# A minibinder against a cyclic nucleotide-binding domain protein

The target was a cyclic nucleotide-binding domain-containing protein from Actinomycetota.

Target sequence: MTTATLHDSVAAHRFVDGLTPAHIDVLVGMARFGEYPAGTWVALRGDAADTFHLVLEGRFAIEVAAAGRDPLVVATVHPGEVLGWSWMLAPHVWHFDVLTLDHTRTIAIDGAALRAACRGDHDLGYEVSHRLARVIASRLEGTRLQLMDVYGQPR

Starting binder sequence: SDDDEDRAIDRFEDGPTLRRIRRLLRRLDAAIERRSRGGDEIAAIVDELADEIERAVDRISPPSLGYLLYFLFHADVLFARIR

Computed backbone of the complex, before any changes:
């Protein structure tokens, strides 16, 4: 079994579909492999949001704490998806707690470096921002469907 | 102020779309804060907001994307509070 290089792993991830080879090289230059046992808290609400994850294997749960209640899982993040976008816009803090549900492998990209690269290259900045917008829209669509399942068609 | 933000948004060709999304976000925030209304109101606002966002993401021009992304970050936090 052959272990993929960091470059190969980045280039194969859906998030980078359609980026130029030069832009993929920029991402690779600020990336490393991340590996986390199941049950690892990789982020707590209020922590500095300095890492953008492209998920390769395993799952994250995104949780919201409620006073006097059990934490609520509001989303899960699967292989081929991404975790974290708070690194892009101030105040650059995690808004949720994030826990691994399985043994999880990611491409971990330095958020401050990526933000700086996006500011210095407006084409890259647009491509990254637009892809994040699609990711967030997809997550919101999931919540809409869950609400429709509970309350019916709200029209 | 809201009027100043409206003037800034209106200068973009996507201004009407951004204004609709911001209005829906404000309505959603207020509905969540009331805590005493039925889930039907929140679900209806979420349904309309999700539709506007999906259309906006498909059509947004580059100058407007920063405003859209800012609104999306806000929506993400609000949607989590609904659960």
């Amino acid at each position: 079994m052959t272990t993929a290089t960091l470059h190969d792993s980045v280039a194969a991830h859906r998030f980078v579909d359609g980026l130029t080879p030069a832009h993929i090289d920029v991402l690779v230059g600020m990336a490393r492999f991340g590996e986390y046992p199941a049950g690892t808290w990789v982020a707590l609400r209020g922590d500095a949001a300095d890492t953008f994850h492209l998920v390769l294997e395993g799952r994250f749960a995104i949780e919201v704490a409620a006073a006097g209640r059990d934490p609520l899982v509001v989303a899960t993040v699967h292989p081929g998806e991404v975790l974290g976008w708070s690194w892009m816009l101030a105040p650059h803090v995690w808004h949720f707690d994030v826990l691994t549900l399985d043994h999880t492998r990611t491409i971990a990209i330095d958020g401050a470096a990526l933000r700086a690269a996006c500011r210095g290259d407006h084409d890259l900045g647009y491509e990254v921002s637009h892809r994040l917008a699609r990711v967030i829209a997809s997550r919101l669509e999931g919540t809409r469907l869950q609400l429709m399942d509970v309350y019916g068609q709200p029209r | 102020s809201d009027d100043d933000e409206d003037r800034a948004i209106d200068r973009f060709e996507d201004g009407p779309t951004l204004r609709r999304i911001r209005r829906l976000l404000r309505r959603l925030d207020a509905a969540i804060e009331r805590r005493s209304r039925g889930g039907d109101e929140i679900a209806a606002i979420v349904d309309e907001l999700a539709d506007e966002i999906e259309r906006a993401v498909d059509r947004i021009s580059p100058p407007s994307l920063g405003y859209l992304l800012y609104f999306l970050f806000h929506a993400d936090v609000l949607f989590a509070r609904i659960r």

All structures and outcomes described here were computed, and none has been tested in the laboratory.

## The binder's third helix and its C-terminal end

The first design swapped alanine 43 to methionine and isoleucine 53 to valine in the binder's third helix, and phenylalanine 79 to leucine in its fourth. Predicted binding was weaker. Met43 lay against the target's Leu147 and Met148, whereas alanine had met Tyr151. The binder's Val53 added the target's Leu140 to its contact with Ala137, and Leu79 kept the aromatic ring's partners, Leu140 and Thr143. These contacts did not explain the loss. The starting binder remained the template on which swaps were made.

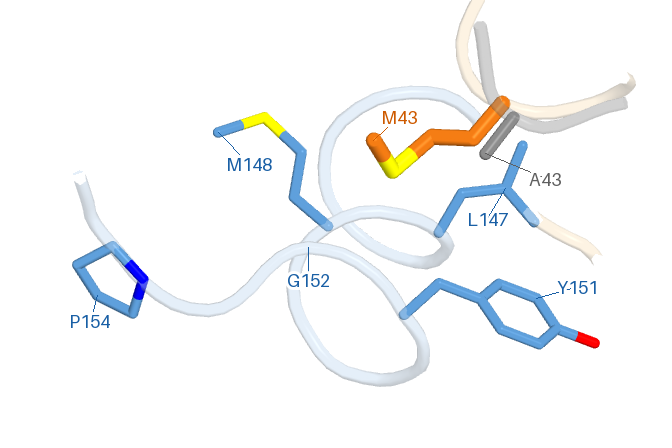
Alanine 43 to methionine near the target's Leu147, Met148 and Tyr151, with the old side chain gray, the new one orange and target residues blue. Here and below, any dashes link polar atoms that lie close in one sampled model; the discussion ignores those that don't recur across predictions.

Alanine 50 to arginine, aspartate 51 to glutamate and phenylalanine 79 to valine were together predicted to destabilize the complex severely. Arg50 formed a salt bridge with the target's Glu141 but also brought its positive charge close to Arg144. The binder's Asp51 had only grazed that arginine, and glutamate found no lasting partner. Repulsion may have contributed, as may the small Val79 covering less of the target's Leu140 and Thr143.

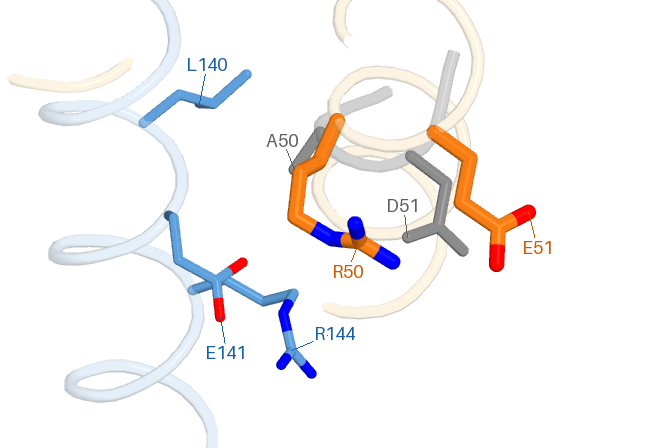
Alanine 50 to arginine and aspartate 51 to glutamate, with the target's Leu140, Glu141 and Arg144.

With aspartate 47 to asparagine, alanine 50 to methionine and arginine 83 to glutamine, predicted binding was stronger. Asn47 replaced a salt bridge to the target's Arg144 with a hydrogen bond and also touched Met148. The binder's Met50 spanned the target's Leu140, Glu141 and Arg144, plausibly covering their nonpolar portions without adding charge. At the binder's C-terminus, Gln83 gave up arginine's hydrogen bonds to the target's Val74 backbone and Gln146, resting instead on Val74 and Thr143. No swap could be credited alone, and all three entered the new template.

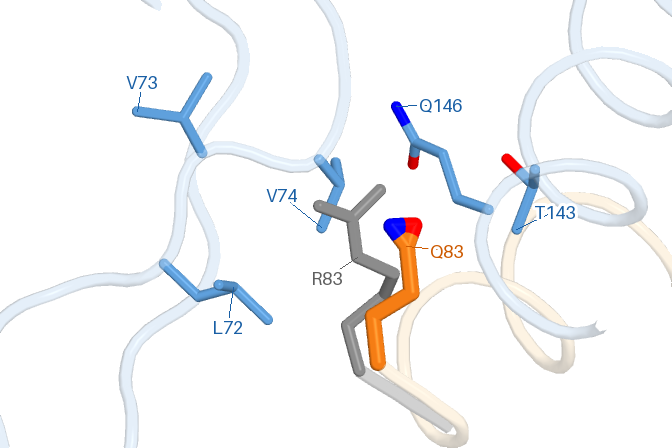
Arginine 83 to glutamine beside the target's Val74, Thr143 and Gln146.

## Around the target's Glu141 and Arg144

The next design carried glutamate 54 to arginine, glycine 66 to phenylalanine and tyrosine 70 to arginine. Predicted binding was essentially unchanged, and the template stayed. Glu54 had sat near the target's like-charged Glu141. Arginine made a salt bridge there but approached the target's Arg144, apparently exchanging one repulsion for another. In the fourth helix, Phe66 only skimmed the target, while Arg70 leaned on the target's Leu89 as tyrosine had.

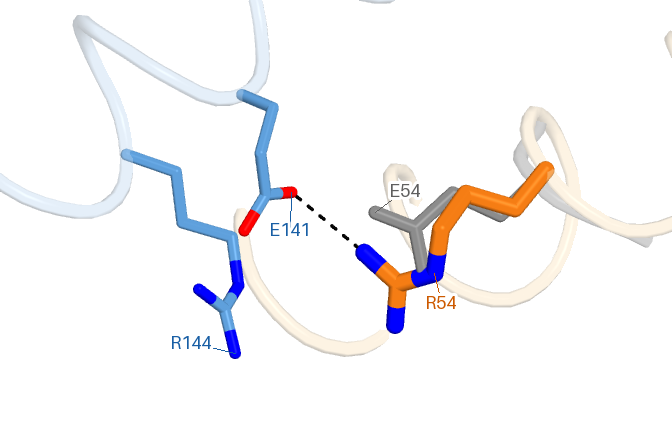
Glutamate 54 to arginine, with the target's Glu141 and Arg144.

Asparagine 47 to aspartate and methionine 50 to alanine, combined with tyrosine 70 to arginine and valine 77 to isoleucine, were predicted neither to stabilize nor to destabilize the complex. Asp47 restored the salt bridge to the target's Arg144, and Ala50 lost methionine's reach to Leu140 and Glu141. The binder's Arg70 and Ile77 retained the target's Leu89 and His95, respectively. Either the earlier gain owed much to Gln83, or the other swaps offset the reversals. The template was kept.

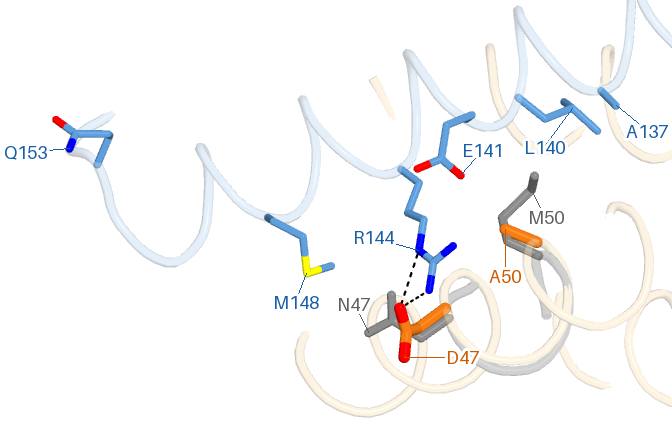
Asparagine 47 to aspartate and methionine 50 to alanine near the target's Leu140, Glu141, Arg144 and Met148.

## The fourth helix, facing the target's Trp85 and Leu140

Predicted binding weakened with isoleucine 42 to leucine, glutamate 54 to lysine, aspartate 76 to glutamate and phenylalanine 79 to isoleucine. Leu42 lost a faint contact with the target's Leu147, and Lys54 met the same mixed charges as arginine had. Glu76 gained a hydrogen bond to the target's Trp85 but lost aspartate's salt bridge to Arg139. The binder's Ile79 held the target's Thr143 but no longer reached Leu140, a loss of nonpolar contact that may have mattered.

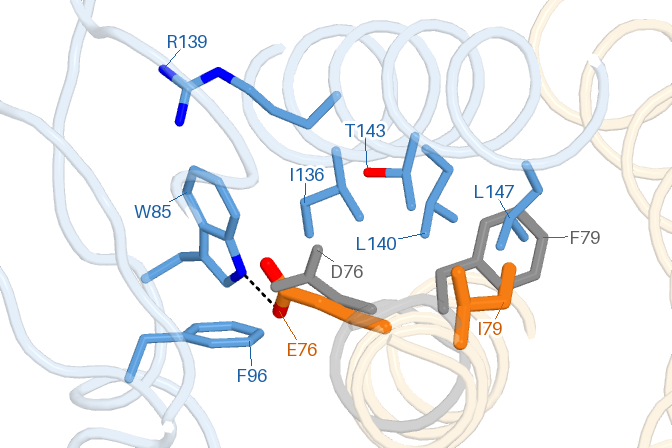
Aspartate 76 to glutamate and phenylalanine 79 to isoleucine among the target's Trp85, Arg139, Leu140 and Thr143.

Glutamate 54 to aspartate, tyrosine 70 to lysine, valine 77 to leucine and glutamine 83 to methionine left predicted binding about level, so the template stood. Asp54 still faced the target's like-charged Glu141, and Lys70 hardly reached the target's Leu89. Leu77 added the target's Phe96 to its contact with His95, and Met83 extended to the target's Gln146 and Leu147. The binder's Phe73, however, shifted from the target's Ile136 toward His95, and the wider contacts brought no net benefit.

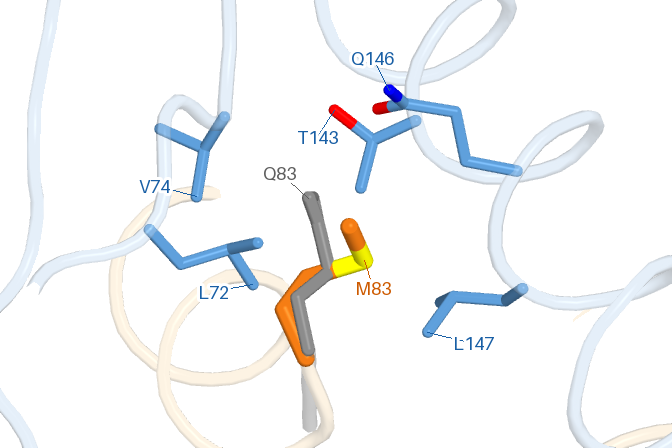
Glutamine 83 to methionine, with the target's Val74, Thr143, Gln146 and Leu147.

A design with glutamate 54 to arginine, aspartate 58 to proline, phenylalanine 73 to leucine and phenylalanine 79 to lysine had far weaker predicted binding. It could not be placed reliably on the target, so explanations rested on the template. There, Asp58 formed a salt bridge with the target's Arg134, and Phe73 lay among the target's Trp85, Met88, Leu89 and Ile136. Proline could have disturbed the third helix, leucine offered less bulk, and Lys79 would have put a charge against the target's nonpolar Leu140.

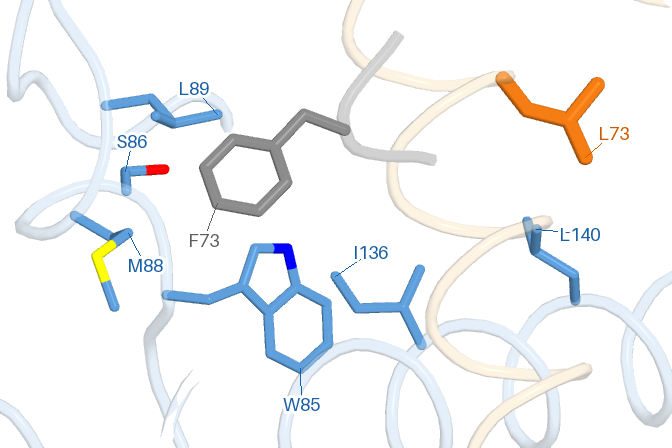
Phenylalanine 73 to leucine, laid onto the template's pose near the target's Trp85, Met88, Leu89 and Ile136.

Aspartate 40 to glutamine, aspartate 58 to leucine, phenylalanine 73 to tryptophan and isoleucine 82 to leucine made no appreciable difference to predicted binding. Gln40 found the target's Pro154, while Leu58 forfeited the salt bridge. Trp73 kept the target's Trp85 and Leu89 but traded Met88 and Ile136 for His95. The binder's Leu82 retained the target's Leu147 and gained Tyr151, both by packing and through a backbone hydrogen bond. Gains and losses may have cancelled, and the template was unchanged.

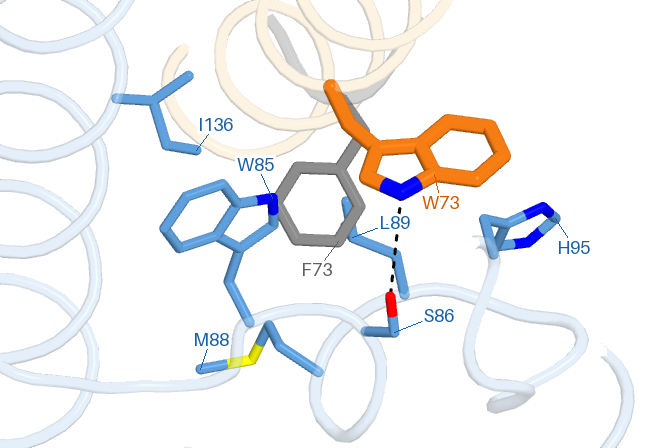
Phenylalanine 73 to tryptophan beside the target's Trp85, Leu89, His95 and Ile136.

## Along the target's helix from Tyr126 to Leu147

Valine 46 to methionine, leucine 65 to glutamate, phenylalanine 79 to threonine and glutamine 83 to glutamate were predicted to destabilize the complex greatly. No dependable bound arrangement emerged. In the template, Val46 fitted against the target's Arg144 and Leu147, and Leu65 against the target's Tyr126, Ser129 and His130. Methionine might have crowded the first site, while glutamate would have been costly to bury in the second. Thr79 also removed much of the nonpolar surface facing the target's Leu140.

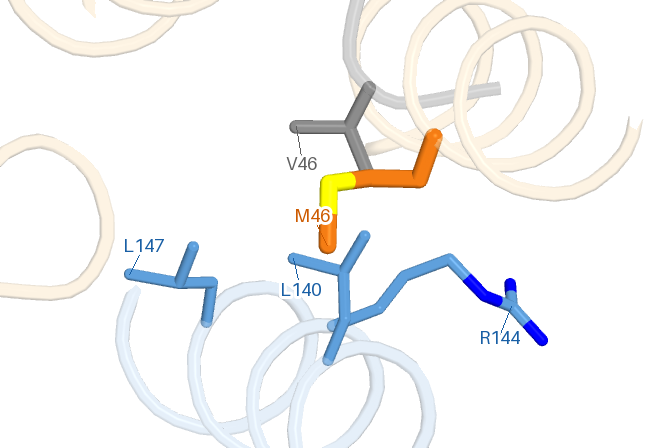
Valine 46 to methionine, with the target's Leu140, Arg144 and Leu147.

Predicted binding also fell steeply with aspartate 58 to glutamate, phenylalanine 79 to aspartate and glutamine 83 to leucine. Again the binder's placement was uncertain. Glu58 preserved the charge that had paired with the target's Arg134, and Leu83 seemed chemically compatible with the target's Val74. The likeliest culprit was Asp79, which put a short, strongly hydrated side chain where a ring had covered the target's Leu140 and Thr143.

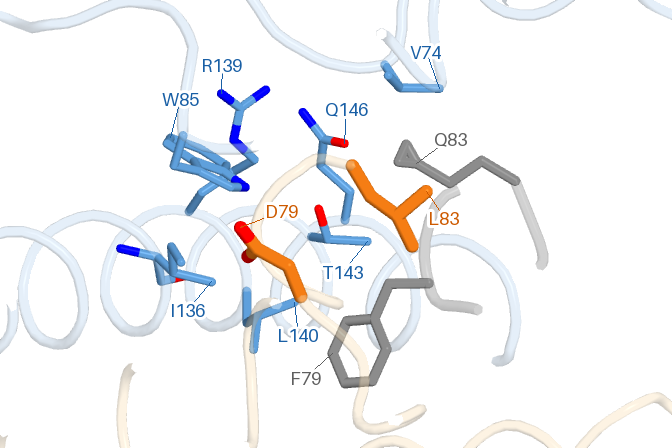
Glutamine 83 to leucine and phenylalanine 79 to aspartate, laid onto the template's pose near the target's Val74, Leu140 and Thr143.

## The target's Trp85, Leu89 and their surroundings

Tyrosine 70 to arginine, phenylalanine 73 to methionine, aspartate 76 to asparagine and isoleucine 82 to leucine were predicted to stabilize the complex. Arg70 only brushed the target's Leu89. Met73 kept the target's Trp85 and Leu89 while releasing Met88 and Ile136, and Asn76 stayed on Trp85 but lost Phe96 and the salt bridge to Arg139. The binder's Leu82 again engaged the target's Tyr151, which the binder's Ile42 now also met.

Arg70 and Leu82 had each appeared in designs with no net predicted effect. Flexible Met73 and neutral Asn76 may therefore have suited the largely nonpolar surface, although neither was tested alone. All four swaps passed into the new template.

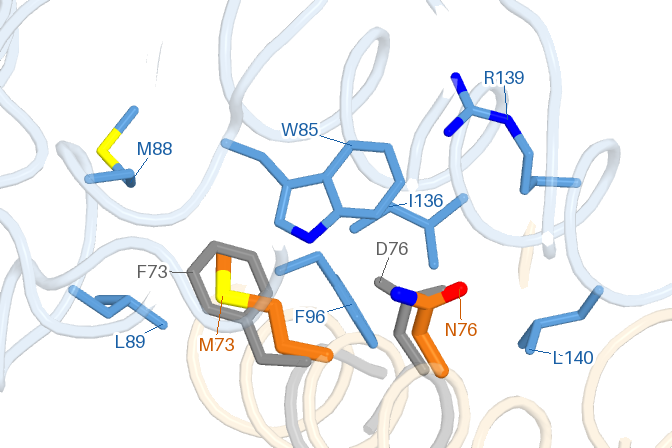
Phenylalanine 73 to methionine and aspartate 76 to asparagine around the target's Trp85, Leu89, Phe96 and Arg139.

Glycine 39 to aspartate, isoleucine 42 to leucine, asparagine 76 to tyrosine and phenylalanine 79 to tyrosine gave weaker predicted binding. Tyr76 spread from the target's Trp85 to Phe96, Arg139 and Leu140, but the binder's Tyr79 lost phenylalanine's contact with the target's Leu147. Asp39, like glycine, scarcely met the target's Tyr151, and the binder's positions 42, 43 and 82 all loosened their hold on it. The added bulk may have displaced this end of the binder.

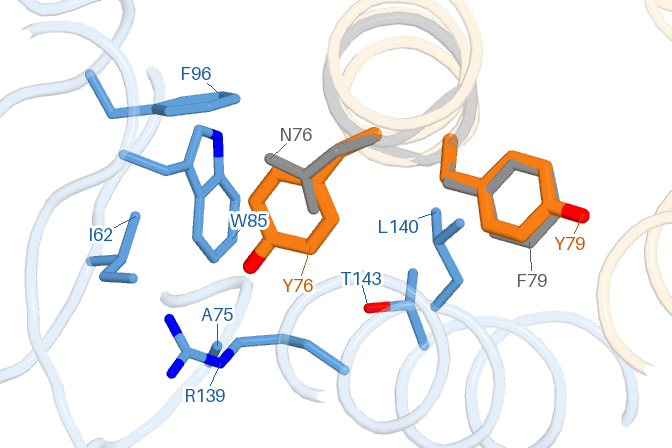
Asparagine 76 to tyrosine and phenylalanine 79 to tyrosine, with the target's Trp85, Phe96, Arg139, Leu140 and Thr143.

The combination of valine 57 to leucine, glycine 66 to leucine, leucine 69 to glutamine and arginine 70 to glutamine was predicted to destabilize the complex. Leu57 kept the backbone hydrogen bond to the target's His130, and Leu66 and Gln70 both settled against the target's Leu89. Gln69, however, lost leucine's contacts with the target's Ser129, Leu132 and Ala133. A polar amide probably suited that mostly nonpolar patch poorly.

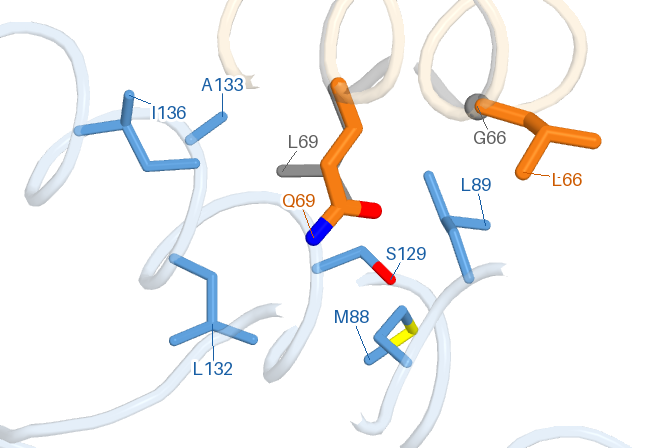
Leucine 69 to glutamine and glycine 66 to leucine near the target's Leu89, Ser129, Leu132 and Ala133.

Predicted binding was weaker after asparagine 47 to arginine, leucine 65 to alanine and asparagine 76 to isoleucine. Arg47 lost the hydrogen bond to the target's Arg144, whose charge it shared. Ala65 still touched the target's Tyr126 but fell short of Ser129 and His130. The binder's Ile76 reached the same broad set of target residues as tyrosine had, and once more the binder's Ala43 left the target's Tyr151. Any of the three swaps could have contributed.

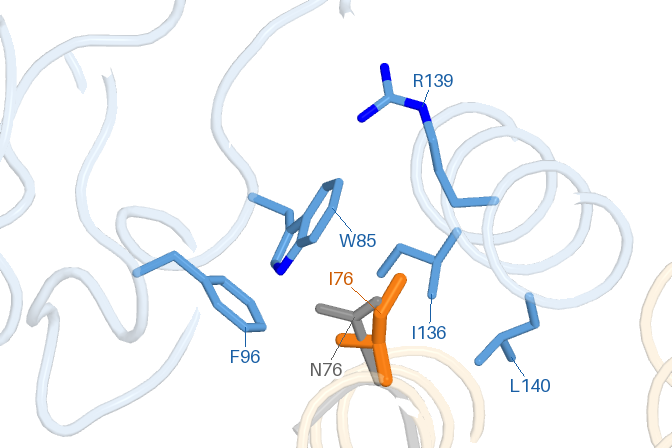
Asparagine 76 to isoleucine among the target's Trp85, Phe96, Arg139 and Leu140.

## The ends of the interface, at the target's Tyr151 and Tyr126

Isoleucine 42 to threonine, asparagine 47 to alanine, aspartate 58 to glycine and alanine 75 to glycine lowered predicted binding. Thr42 let go of the target's Tyr151, Ala47 of its Arg144 and Gly58 of its Arg134, while Gly75 barely reached its Leu140. Each swap thus removed or thinned a contact, and the glycines may also have made the binder's helices less stable.

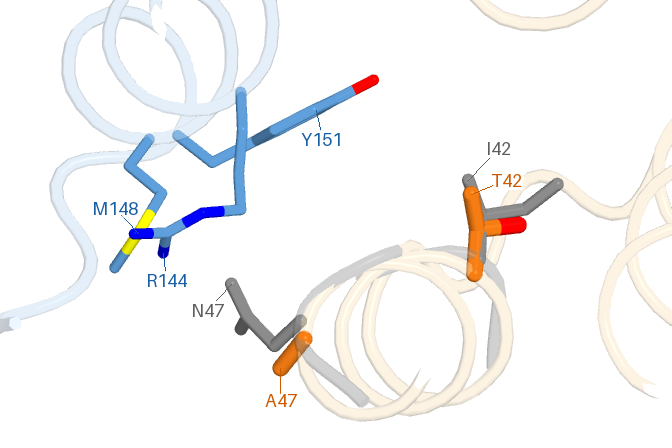
Asparagine 47 to alanine and isoleucine 42 to threonine, with the target's Arg144, Met148 and Tyr151.

Methionine 50 to histidine, proline 62 to tyrosine, leucine 72 to phenylalanine and alanine 80 to valine were predicted to destabilize the complex sharply. His50 hydrogen-bonded to the target's Glu141 but left Leu140. The binder's Tyr62 reached beyond proline's partner, the target's Tyr126, to Cys118, His122 and Gly125. The binder's Phe72 added the target's Ala137 to Ala133 and Ile136, and Val80 moved from the target's Phe96 to its Leu72 and Val74. The new contacts did not explain so large a loss, though bulkier side chains may have strained the fit.

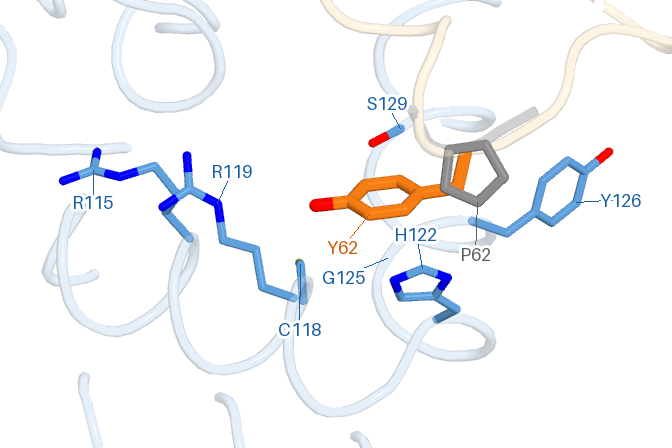
Proline 62 to tyrosine, with the old binder laid onto the new pose near the target's Cys118, His122, Gly125 and Tyr126.

## What the target asks of a binder

The best design carried Asn47, Met50, Arg70, Met73, Asn76, Leu82 and Gln83. Its predicted binding was stronger than the starting binder's, and its interface was modelled with confidence.

Final binder sequence: SDDDEDRAIDRFEDGPTLRRIRRLLRRLDAAIERRSRGGDEIAAIVNELMDEIERAVDRISPPSLGYLLRFLMHANVLFARLQ

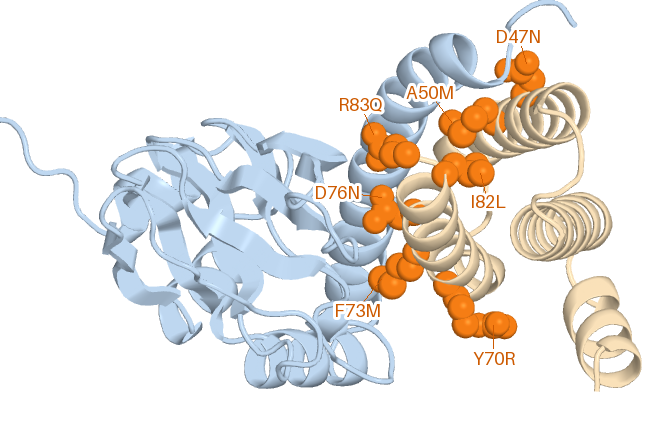
The whole final complex, with the target pale blue, the binder pale orange and side chains that differ from the start as orange spheres.

Because swaps always came in groups, the preferences at individual positions were inferences. Above all, the predictions favored phenylalanine at binder position 79, against the target's Leu140, Thr143 and Leu147. Every design that replaced it had weaker predicted binding, whether the substitute was aliphatic, polar, charged or tyrosine. They also favored leucines at binder positions 65 and 69, covering the target's helix from Tyr126 to Ala133, and Ile42 and Leu82 against the target's Tyr151.

Near the target's Glu141 and Arg144, the predictions favored asparagine or aspartate at binder position 47 and methionine or alanine at 50, with no benefit from reversing the charge at 54. Beside the target's Trp85, they favored methionine at binder position 73, where phenylalanine and tryptophan were tolerated, and a small polar residue at 76. Glutamine suited the binder's C-terminus, while positions 70 and 77 accepted several side chains.

The predictions argued against charged or polar groups at the nonpolar anchors, arginine beside the target's Arg144, new glycine or proline in the helices, and bulk added merely to touch more of the target.